User: An aspartate sits at the end of a strand on this target, beside a largely hydrophobic sheet face. The target is an ABM domain-containing protein from the Terrabacteria group, and the design is a helical minibinder.

Target: MEHVRIATYEIKKGSFQEIADVAKTGMLRTFQEQPGFIRYGLADLGDKTCLSLSLWETRHAADSSVPVAANWVREHMSDRVELRSSLIGDFAFNEGTLAKV

Starting binder: NNQEQPSGLSPEESRELSQMLLSVVTRYLEHKVEEGKLPPEKAREYIRMGREAFRKSPPRGMRLVEKIQKEIEEANAQ

Co-folded model of the target and the binder:
Amino acid sequence: MEHVRIATYEIKKGSFQEIADVAKTGMLRTFQEQPGFIRYGLADLGDKTCLSLSLWETRHAADSSVPVAANWVREHMSDRVELRSSLIGDFAFNEGTLAKV
Amino acid sequence: NNQEQPSGLSPEESRELSQMLLSVVTRYLEHKVEEGKLPPEKAREYIRMGREAFRKSPPRGMRLVEKIQKEIEEANAQ
């Protein structure tokens, strides 16, 4: 089972691409240092909304990622984005099909 | 030469993302029920509302999730 952290941010300053470039080199490296890290991605949802999605091996690892991400964002992006939501769920599987094995 | 490749999502990518986000949000709500922080009937109502909002678009779905989270937190703040 993969545990998923979803966060959304309002983009206050700059473009999605500028944010993604910084996250790809900074936030990704920070997450790679955390036990249980699997995957991280960023998507532009439009409407000045950035989606951050990360996958973790355990619920504890996903829980621990929240303050790590918040601290990194505060230090590096505080005037560029504002957190709107953060939650942790999971995937039963993460393929193109949700109904069958 | 033009690439109309947007920084946003195509309609098909948006629908697939909405289905995935709804699945994850559903699990999040079920965890809140398991923790005793959300009544099961309310979780079912939130899931139904989320299904409709995410059907419209990913950002509409996530806006609803933001409101739902605030309601859950306020109900549990003492």
């Amino acid at each position: 089972m993969e545990h998923v952290r979803i966060a959304t941010y309002e983009i206050k300053k700059g473009s999605f691409q500028e944010i993604a470039d910084v996250a790809k080199t900074g936030m990704l490296r920070t997450f790679q240092e955390q036990p249980g890290f699997i995957r991280y991605g960023l998507a532009d949802l439009g409407d000045k909304t950035c989606l951050s999605l990360s996958l973790w091996e355990t619920r504890h690892a996903a829980d621990s990622s929240v303050p790590v991400a918040a601290n990194w964002v505060r230090e590096h992006m505080s005037d560029r984005v504002e957190l709107r939501s953060s939650l942790i769920g999971d995937f039963a599987f993460n393929e193109g099909t949700l109904a069958k094995v | 030469n033009n690439q109309e490749q947007p920084s946003g999502l195509s309609p098909e990518e948006s629908r697939e993302l909405s289905q995935m986000l709804l699945s994850v949000v559903t699990r999040y709500l079920e965890h809140k029920v398991e923790e005793g922080k959300l009544p099961p009937e309310k979780a079912r109502e939130y899931i139904r509302m989320g299904r409709e909002a995410f059907r419209k678009s990913p950002p509409r779905g996530m806006r609803l999730v933001e409101k739902i989270q605030k309601e859950i937190e306020e109900a549990n703040a003492q």

How does the binder meet that site?

Reply: Its first helix lies across the sheet and reaches that aspartate, target Asp90, while its third helix contacts target Leu45 and Arg84. All structures and binding effects here are computed, not measured. Substitutions are always in the binder, and their contact partners are target residues. Each mutant is compared with the parent sequence, the best design so far.

User: What does L9F+L17F+L21F do? Leu9 grazes Asp44, Leu17 rests on Leu51, and Leu21 packs against Ile6 and Leu51.

Reply: Predicted affinity falls sharply, and no reliable binding arrangement emerges. The rings may crowd the sheet, but their effects cannot be separated.

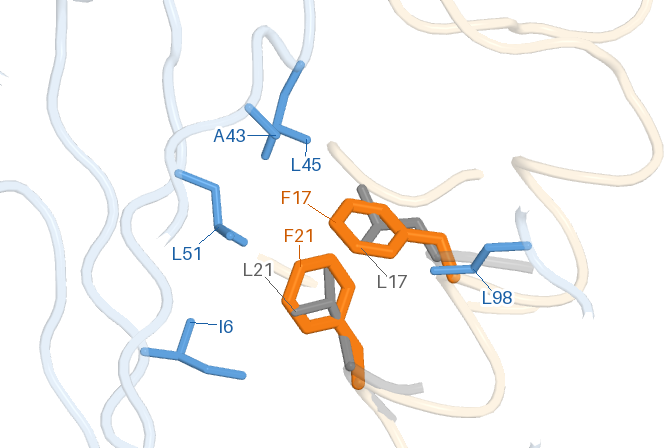
L21F and L17F near target Ile6 and Leu51, with old side chains gray, new ones orange and target residues blue. Dashes in these pictures mark polar contacts in a single prediction; the text follows the consensus of the predictions, so the two can differ.

User: And L9I+L17W+E66A? Besides those leucine contacts, Glu66 lies against Arg84.

Reply: Predicted binding is about unchanged. Ile9 reaches Leu45, Trp17 spreads over Ala43, Leu45, Leu51 and Leu98, and Ala66 only brushes Arg84 and Ser85. Added hydrophobic packing may offset the lost contact.

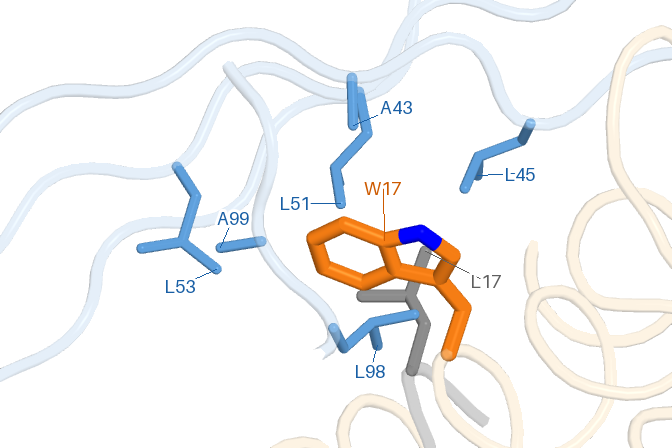
L17W with target Ala43, Leu45, Leu51 and Leu98.

User: What about L21F+R27A+E35Q? Leu21 covers Ile6 and Leu51, Arg27 forms a salt bridge with Asp90, and Glu35 has no steady partner.

Reply: It comes out far behind in the prediction, with no dependable placement. Phe21 is common to both mutants that lack one, which makes it a suspect.

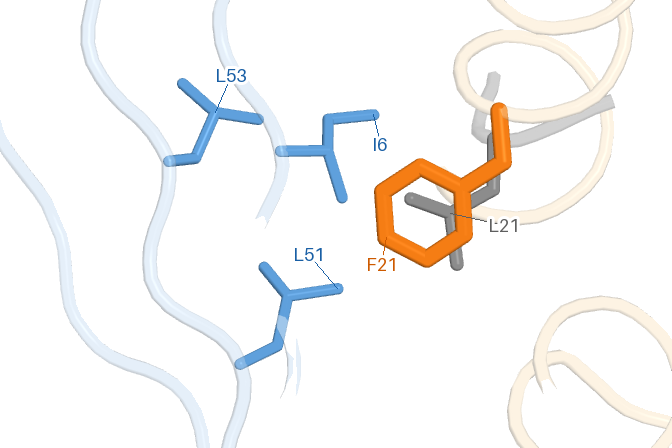
L21F with target Ile6, Leu51 and Leu53.

User: How about L21E+R27H+Y28W? Alongside Leu21 on the sheet and Arg27 on Asp90, Tyr28 packs against Leu87 and Ile88.

Reply: This is expected to be a much weaker binder. Glu21 keeps only Leu51, Trp28 keeps only Leu87, and His27 hydrogen-bonds to the Asp90 backbone, while binder His31 loses its bond to Asp90. Placing a carboxylate against hydrophobic side chains is probably costly.

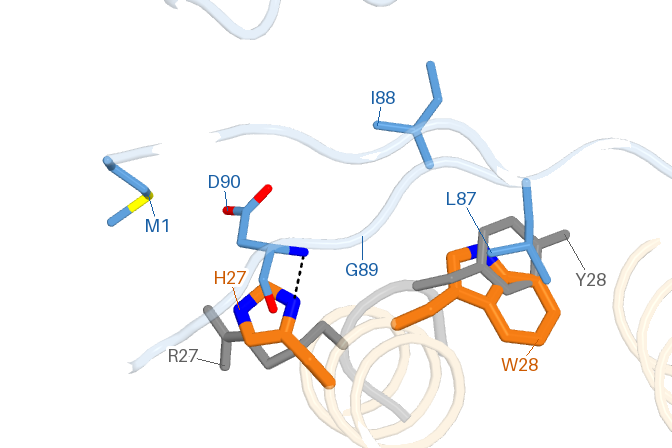
R27H and Y28W with target Leu87, Ile88 and Asp90.

User: What happens with L21Q+P58H+Q69I? Leu21 sits on Ile6 and Leu51, Pro58 touches Leu45, and Gln69 hydrogen-bonds to the Ser86 backbone.

Reply: The combination is predicted to impair binding severely, and the model cannot place it reliably. Glutamine brings polarity to a greasy patch and isoleucine cannot make a side-chain hydrogen bond, so either could contribute.

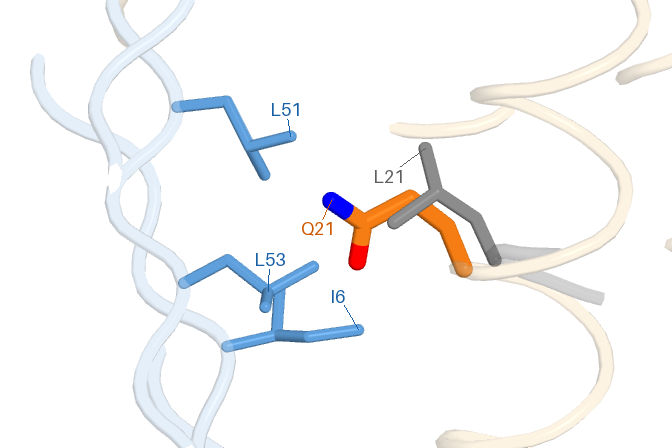
L21Q, laid onto the parent's pose, with target Ile6, Leu51 and Leu53.

User: And V24A? Val24 nestles among Val4, Ile6, Gly89 and Phe91.

Reply: Predicted affinity falls. Ala24 retains only Phe91, probably because a methyl group leaves the hollow underfilled. A new backbone hydrogen bond between binder Gly8 and target Asp44 does not make up for it.

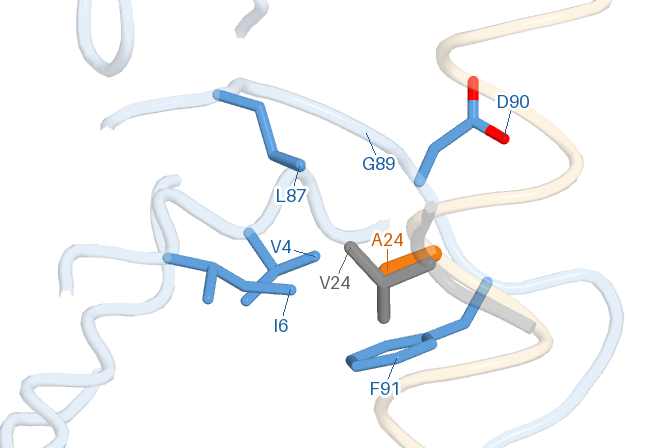
V24A with target Val4, Ile6, Gly89 and Phe91.

User: What about V24Q, in that same hollow?

Reply: It comes out level in the prediction. Gln24 still packs on Val4, Ile6 and Phe91 and hydrogen-bonds to the Asp90 backbone, though binder Arg27 loses its salt bridge. A polar group seems acceptable here if the side chain fills the space and finds a partner.

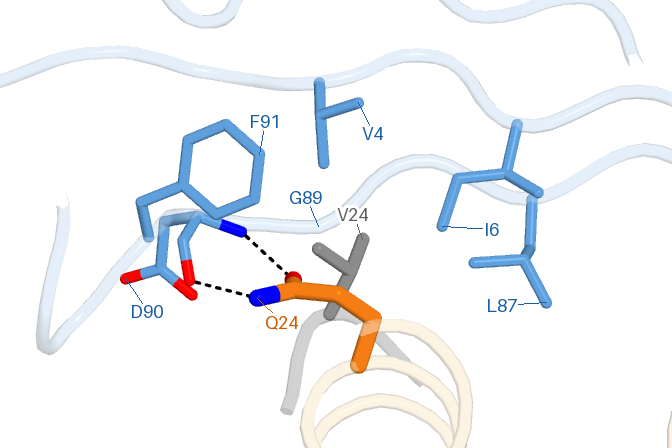
V24Q with target Val4, Ile6, Asp90 and Phe91.

User: How does M20W+E66D+Q69R fare? Met20 lies on Leu53 and Phe91, Glu66 on Arg84, and Gln69 bonds to the Ser86 backbone.

Reply: Predicted binding drops steeply, leaving no trustworthy model of the complex. A rigid indole may not fit where flexible methionine does, but the other substitutions could matter too.

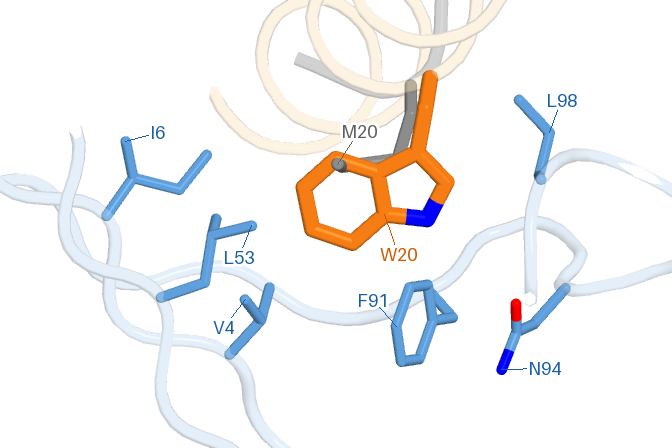
M20W with target Leu53 and Phe91.

User: And R27T? Arg27 packs against Asp90 and pairs with its charge.

Reply: It comes out ahead in the prediction and becomes the parent sequence. Thr27 hydrogen-bonds to the Asp90 backbone, so the salt bridge appears dispensable. A short side chain may cost less to immobilize than a long, flexible one.

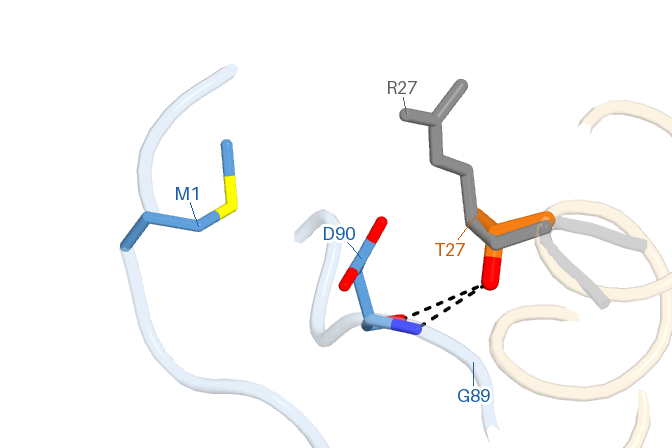
R27T with target Gly89 and Asp90.

User: What does E12Q+V24A+T27R do? Glu12 has no steady partner, Val24 fills its hollow, and Thr27 bonds to the Asp90 backbone.

Reply: Predicted affinity falls a long way. The salt bridge returns, but Ala24 barely reaches its neighbours, the binder shifts, and its His31, Pro58 and Glu66 lose contacts. This fits the earlier results, in which alanine at 24 and arginine at 27 each trail the residue replaced here.

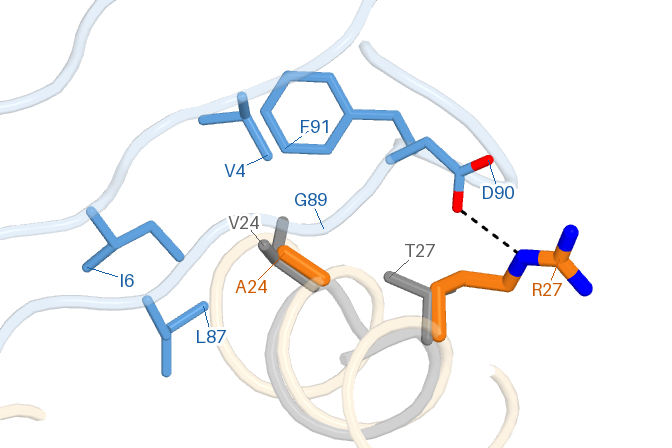
V24A and T27R with target Val4, Ile6, Asp90 and Phe91.

User: How about M20F? Met20 rests on Leu53 and Phe91.

Reply: A much weaker binder is expected. Phe20 keeps both partners, while binder Val24 loses Phe91. The contacts do not explain so large a drop.

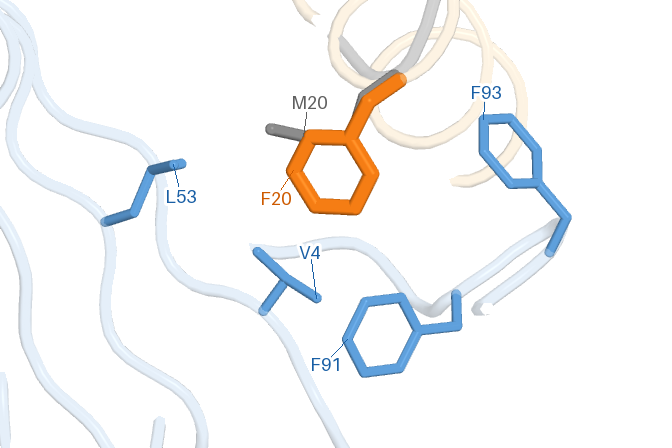
M20F with target Val4, Leu53 and Phe91.

User: And L17F, where Leu17 packs against Leu51?

Reply: That is predicted to impair binding. Phe17 lies on Ala43 instead, and binder Met62 moves from Ile6 to Leu51. The ring may disturb neighbouring packing, though bulk alone is a poor explanation given the earlier tryptophan.

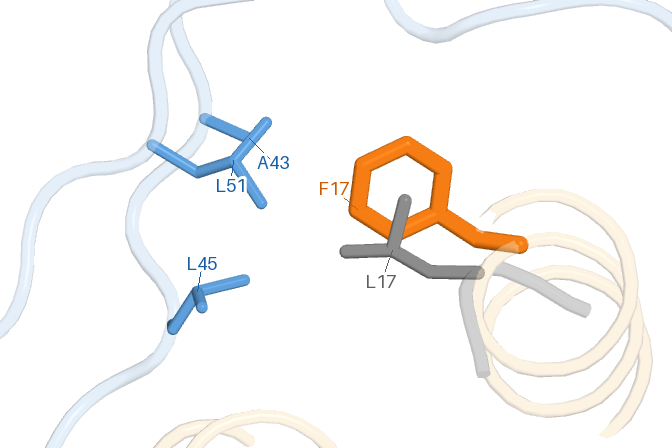
L17F with target Ala43, Leu45 and Leu51.

User: What about M49E? Met49, in the second helix, has no steady target contact.

Reply: Predicted affinity holds steady. Glu49 makes no lasting contact either, which probably explains the indifference.

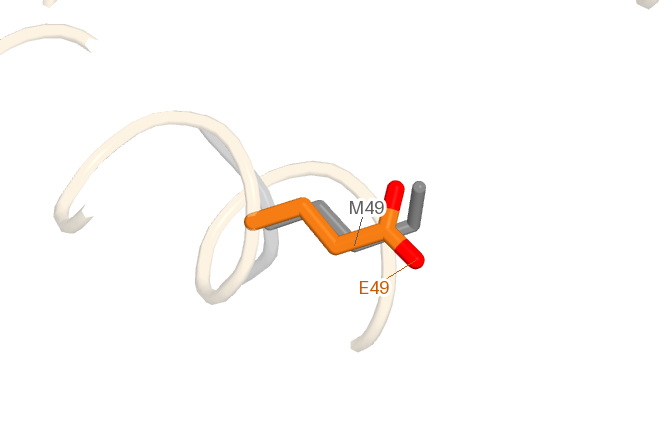
M49E, with no target residue close enough to draw.

User: What happens with Q19E+T27R+P59L? Gln19 has no steady partner, Thr27 bonds to the Asp90 backbone, and Pro59 touches Leu45.

Reply: Predicted affinity rises, and this mutant becomes the parent sequence. Leu59 packs on Leu45, Asp47 and Thr49, although binder Pro58 leaves Leu45. Arg27 regains its salt bridge, and Glu19 stays out of contact. Leucine's longer reach is the likeliest cause, but no mutant isolates it.

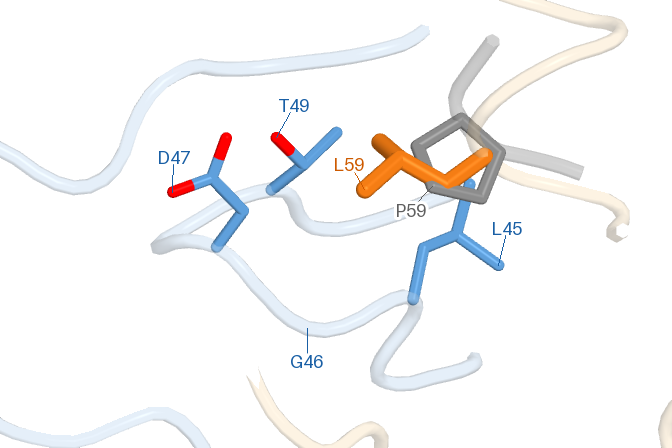
P59L with target Leu45, Asp47 and Thr49.

User: How does L21A+Y28L+E66D fare? Leu21 covers Ile6 and Leu51, Tyr28 covers Leu87 and Ile88, and Glu66 now forms a salt bridge with Arg84.

Reply: It lands far behind in the prediction. Ala21 and Leu28 only skim the sheet, Asp66 sits against Ser85 instead of Arg84, and binder His31 loses Asp90. Each side chain shrinks, so lost reach is a plausible cause.

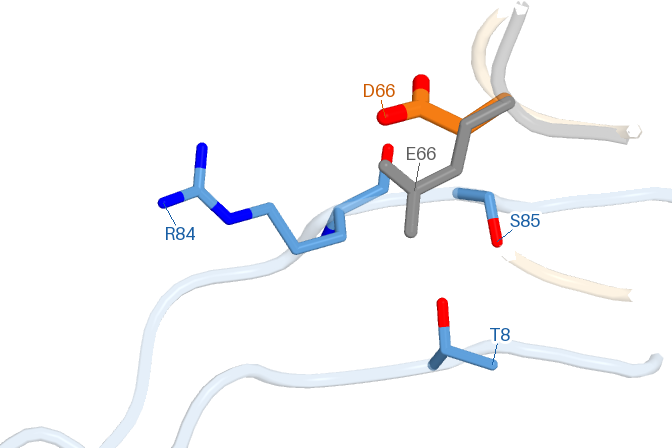
E66D with target Thr8, Arg84 and Ser85.

User: And P6A? Pro6, in a loop, brushes Gly46 and Asp47.

Reply: No real change in binding is predicted. Ala6 still grazes Gly46, and so marginal a contact probably contributes little.

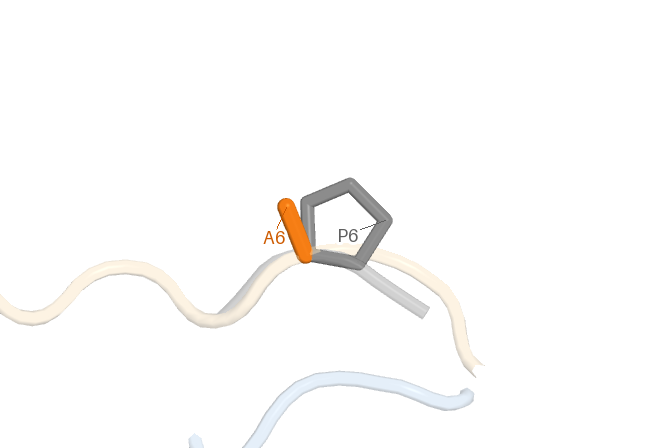
P6A, with no target residue close enough to draw.

User: What about V25L+Y28E+H31L? Val25 grazes Ile6 and Leu87, Tyr28 packs on Leu87 and Ile88, and His31 hydrogen-bonds to Asp90.

Reply: These are predicted to impair binding greatly. Leu25 only brushes Leu87, Glu28 loses Ile88, Leu31 has no steady partner, and binder Val24 slips off Gly89 and Phe91. Losing both aromatic packing and a hydrogen bond probably loosens this end of the helix.

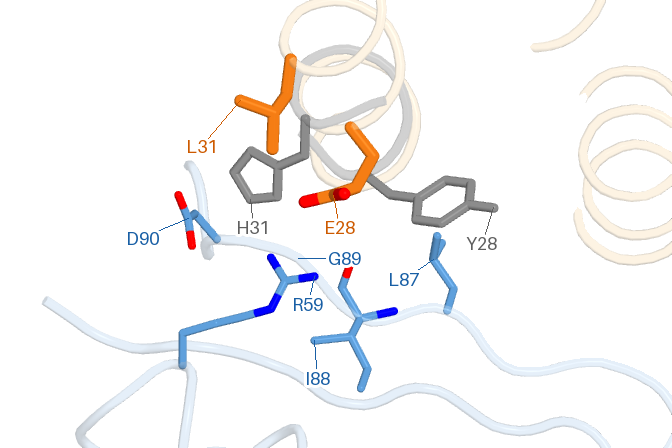
Y28E and H31L with target Leu87, Ile88 and Asp90.

User: How about L17I, with Leu17 resting on Leu51?

Reply: The prediction is essentially a tie. Ile17 barely reaches Ala43 and Leu51, while binder Pro58 regains Leu45. Close packing at position 17 seems optional.

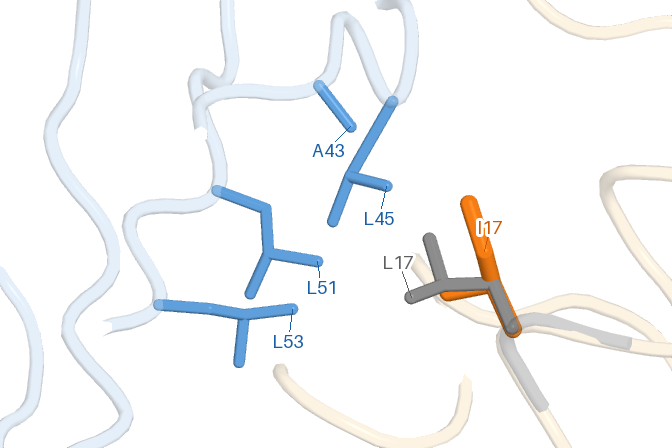
L17I with target Ala43 and Leu51.

User: And M20F on the current parent sequence, where Met20 still lies on Leu53 and Phe91?

Reply: Here predicted affinity stays about the same. Phe20 keeps those partners and adds Val4 and Leu98, while binder Val24 again loses Phe91. The extra packing may compensate, so the effect of this substitution appears to depend on the surrounding sequence.

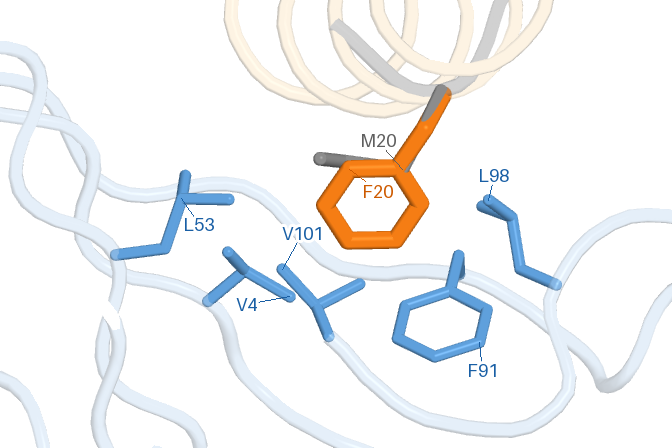
M20F with target Val4, Leu53, Phe91 and Leu98.

User: Which design is best overall, and what does this target want?

Reply: The best carries Q19E+P59L relative to the start, with Arg27 restored. It is expected to be a much stronger binder than the starting design, and its interface is modelled with confidence.

Final binder: NNQEQPSGLSPEESRELSEMLLSVVTRYLEHKVEEGKLPPEKAREYIRMGREAFRKSPLRGMRLVEKIQKEIEEANAQ

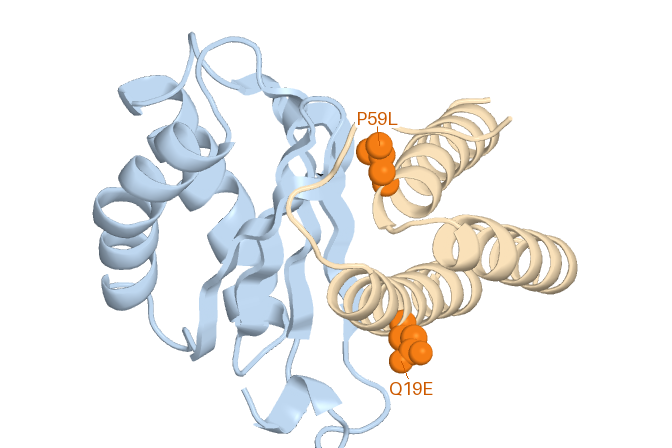
The final complex, with the target pale blue, the binder pale orange and side chains that differ from the start as orange spheres.

The predictions favor a well-fitted hydrophobic face on the binder's first helix: Met20 on target Leu53 and Phe91, Leu21 on Ile6 and Leu51, and a side chain at 24 that fills the hollow by Val4. Every mutant replacing Leu21 or Tyr28 falls far behind, though neither is changed alone.

Around target Asp90, they favor hydrogen bonding from His31 and either threonine or arginine at 27, with Tyr28 covering the adjacent Leu87 and Ile88. On the third helix, the best design has Leu59 reaching target Leu45, Asp47 and Thr49, Met62 on Ile6 and Thr8, and salt bridges from Arg63 to Asp47 and Glu66 to Arg84.

They disfavor alanine at 24 and, less certainly, a smaller, polar or aromatic residue at 21. Phenylalanine at 17 or 20 brings no predicted gain and can be costly, while binder positions 6 and 49 tolerate the substitutions tried.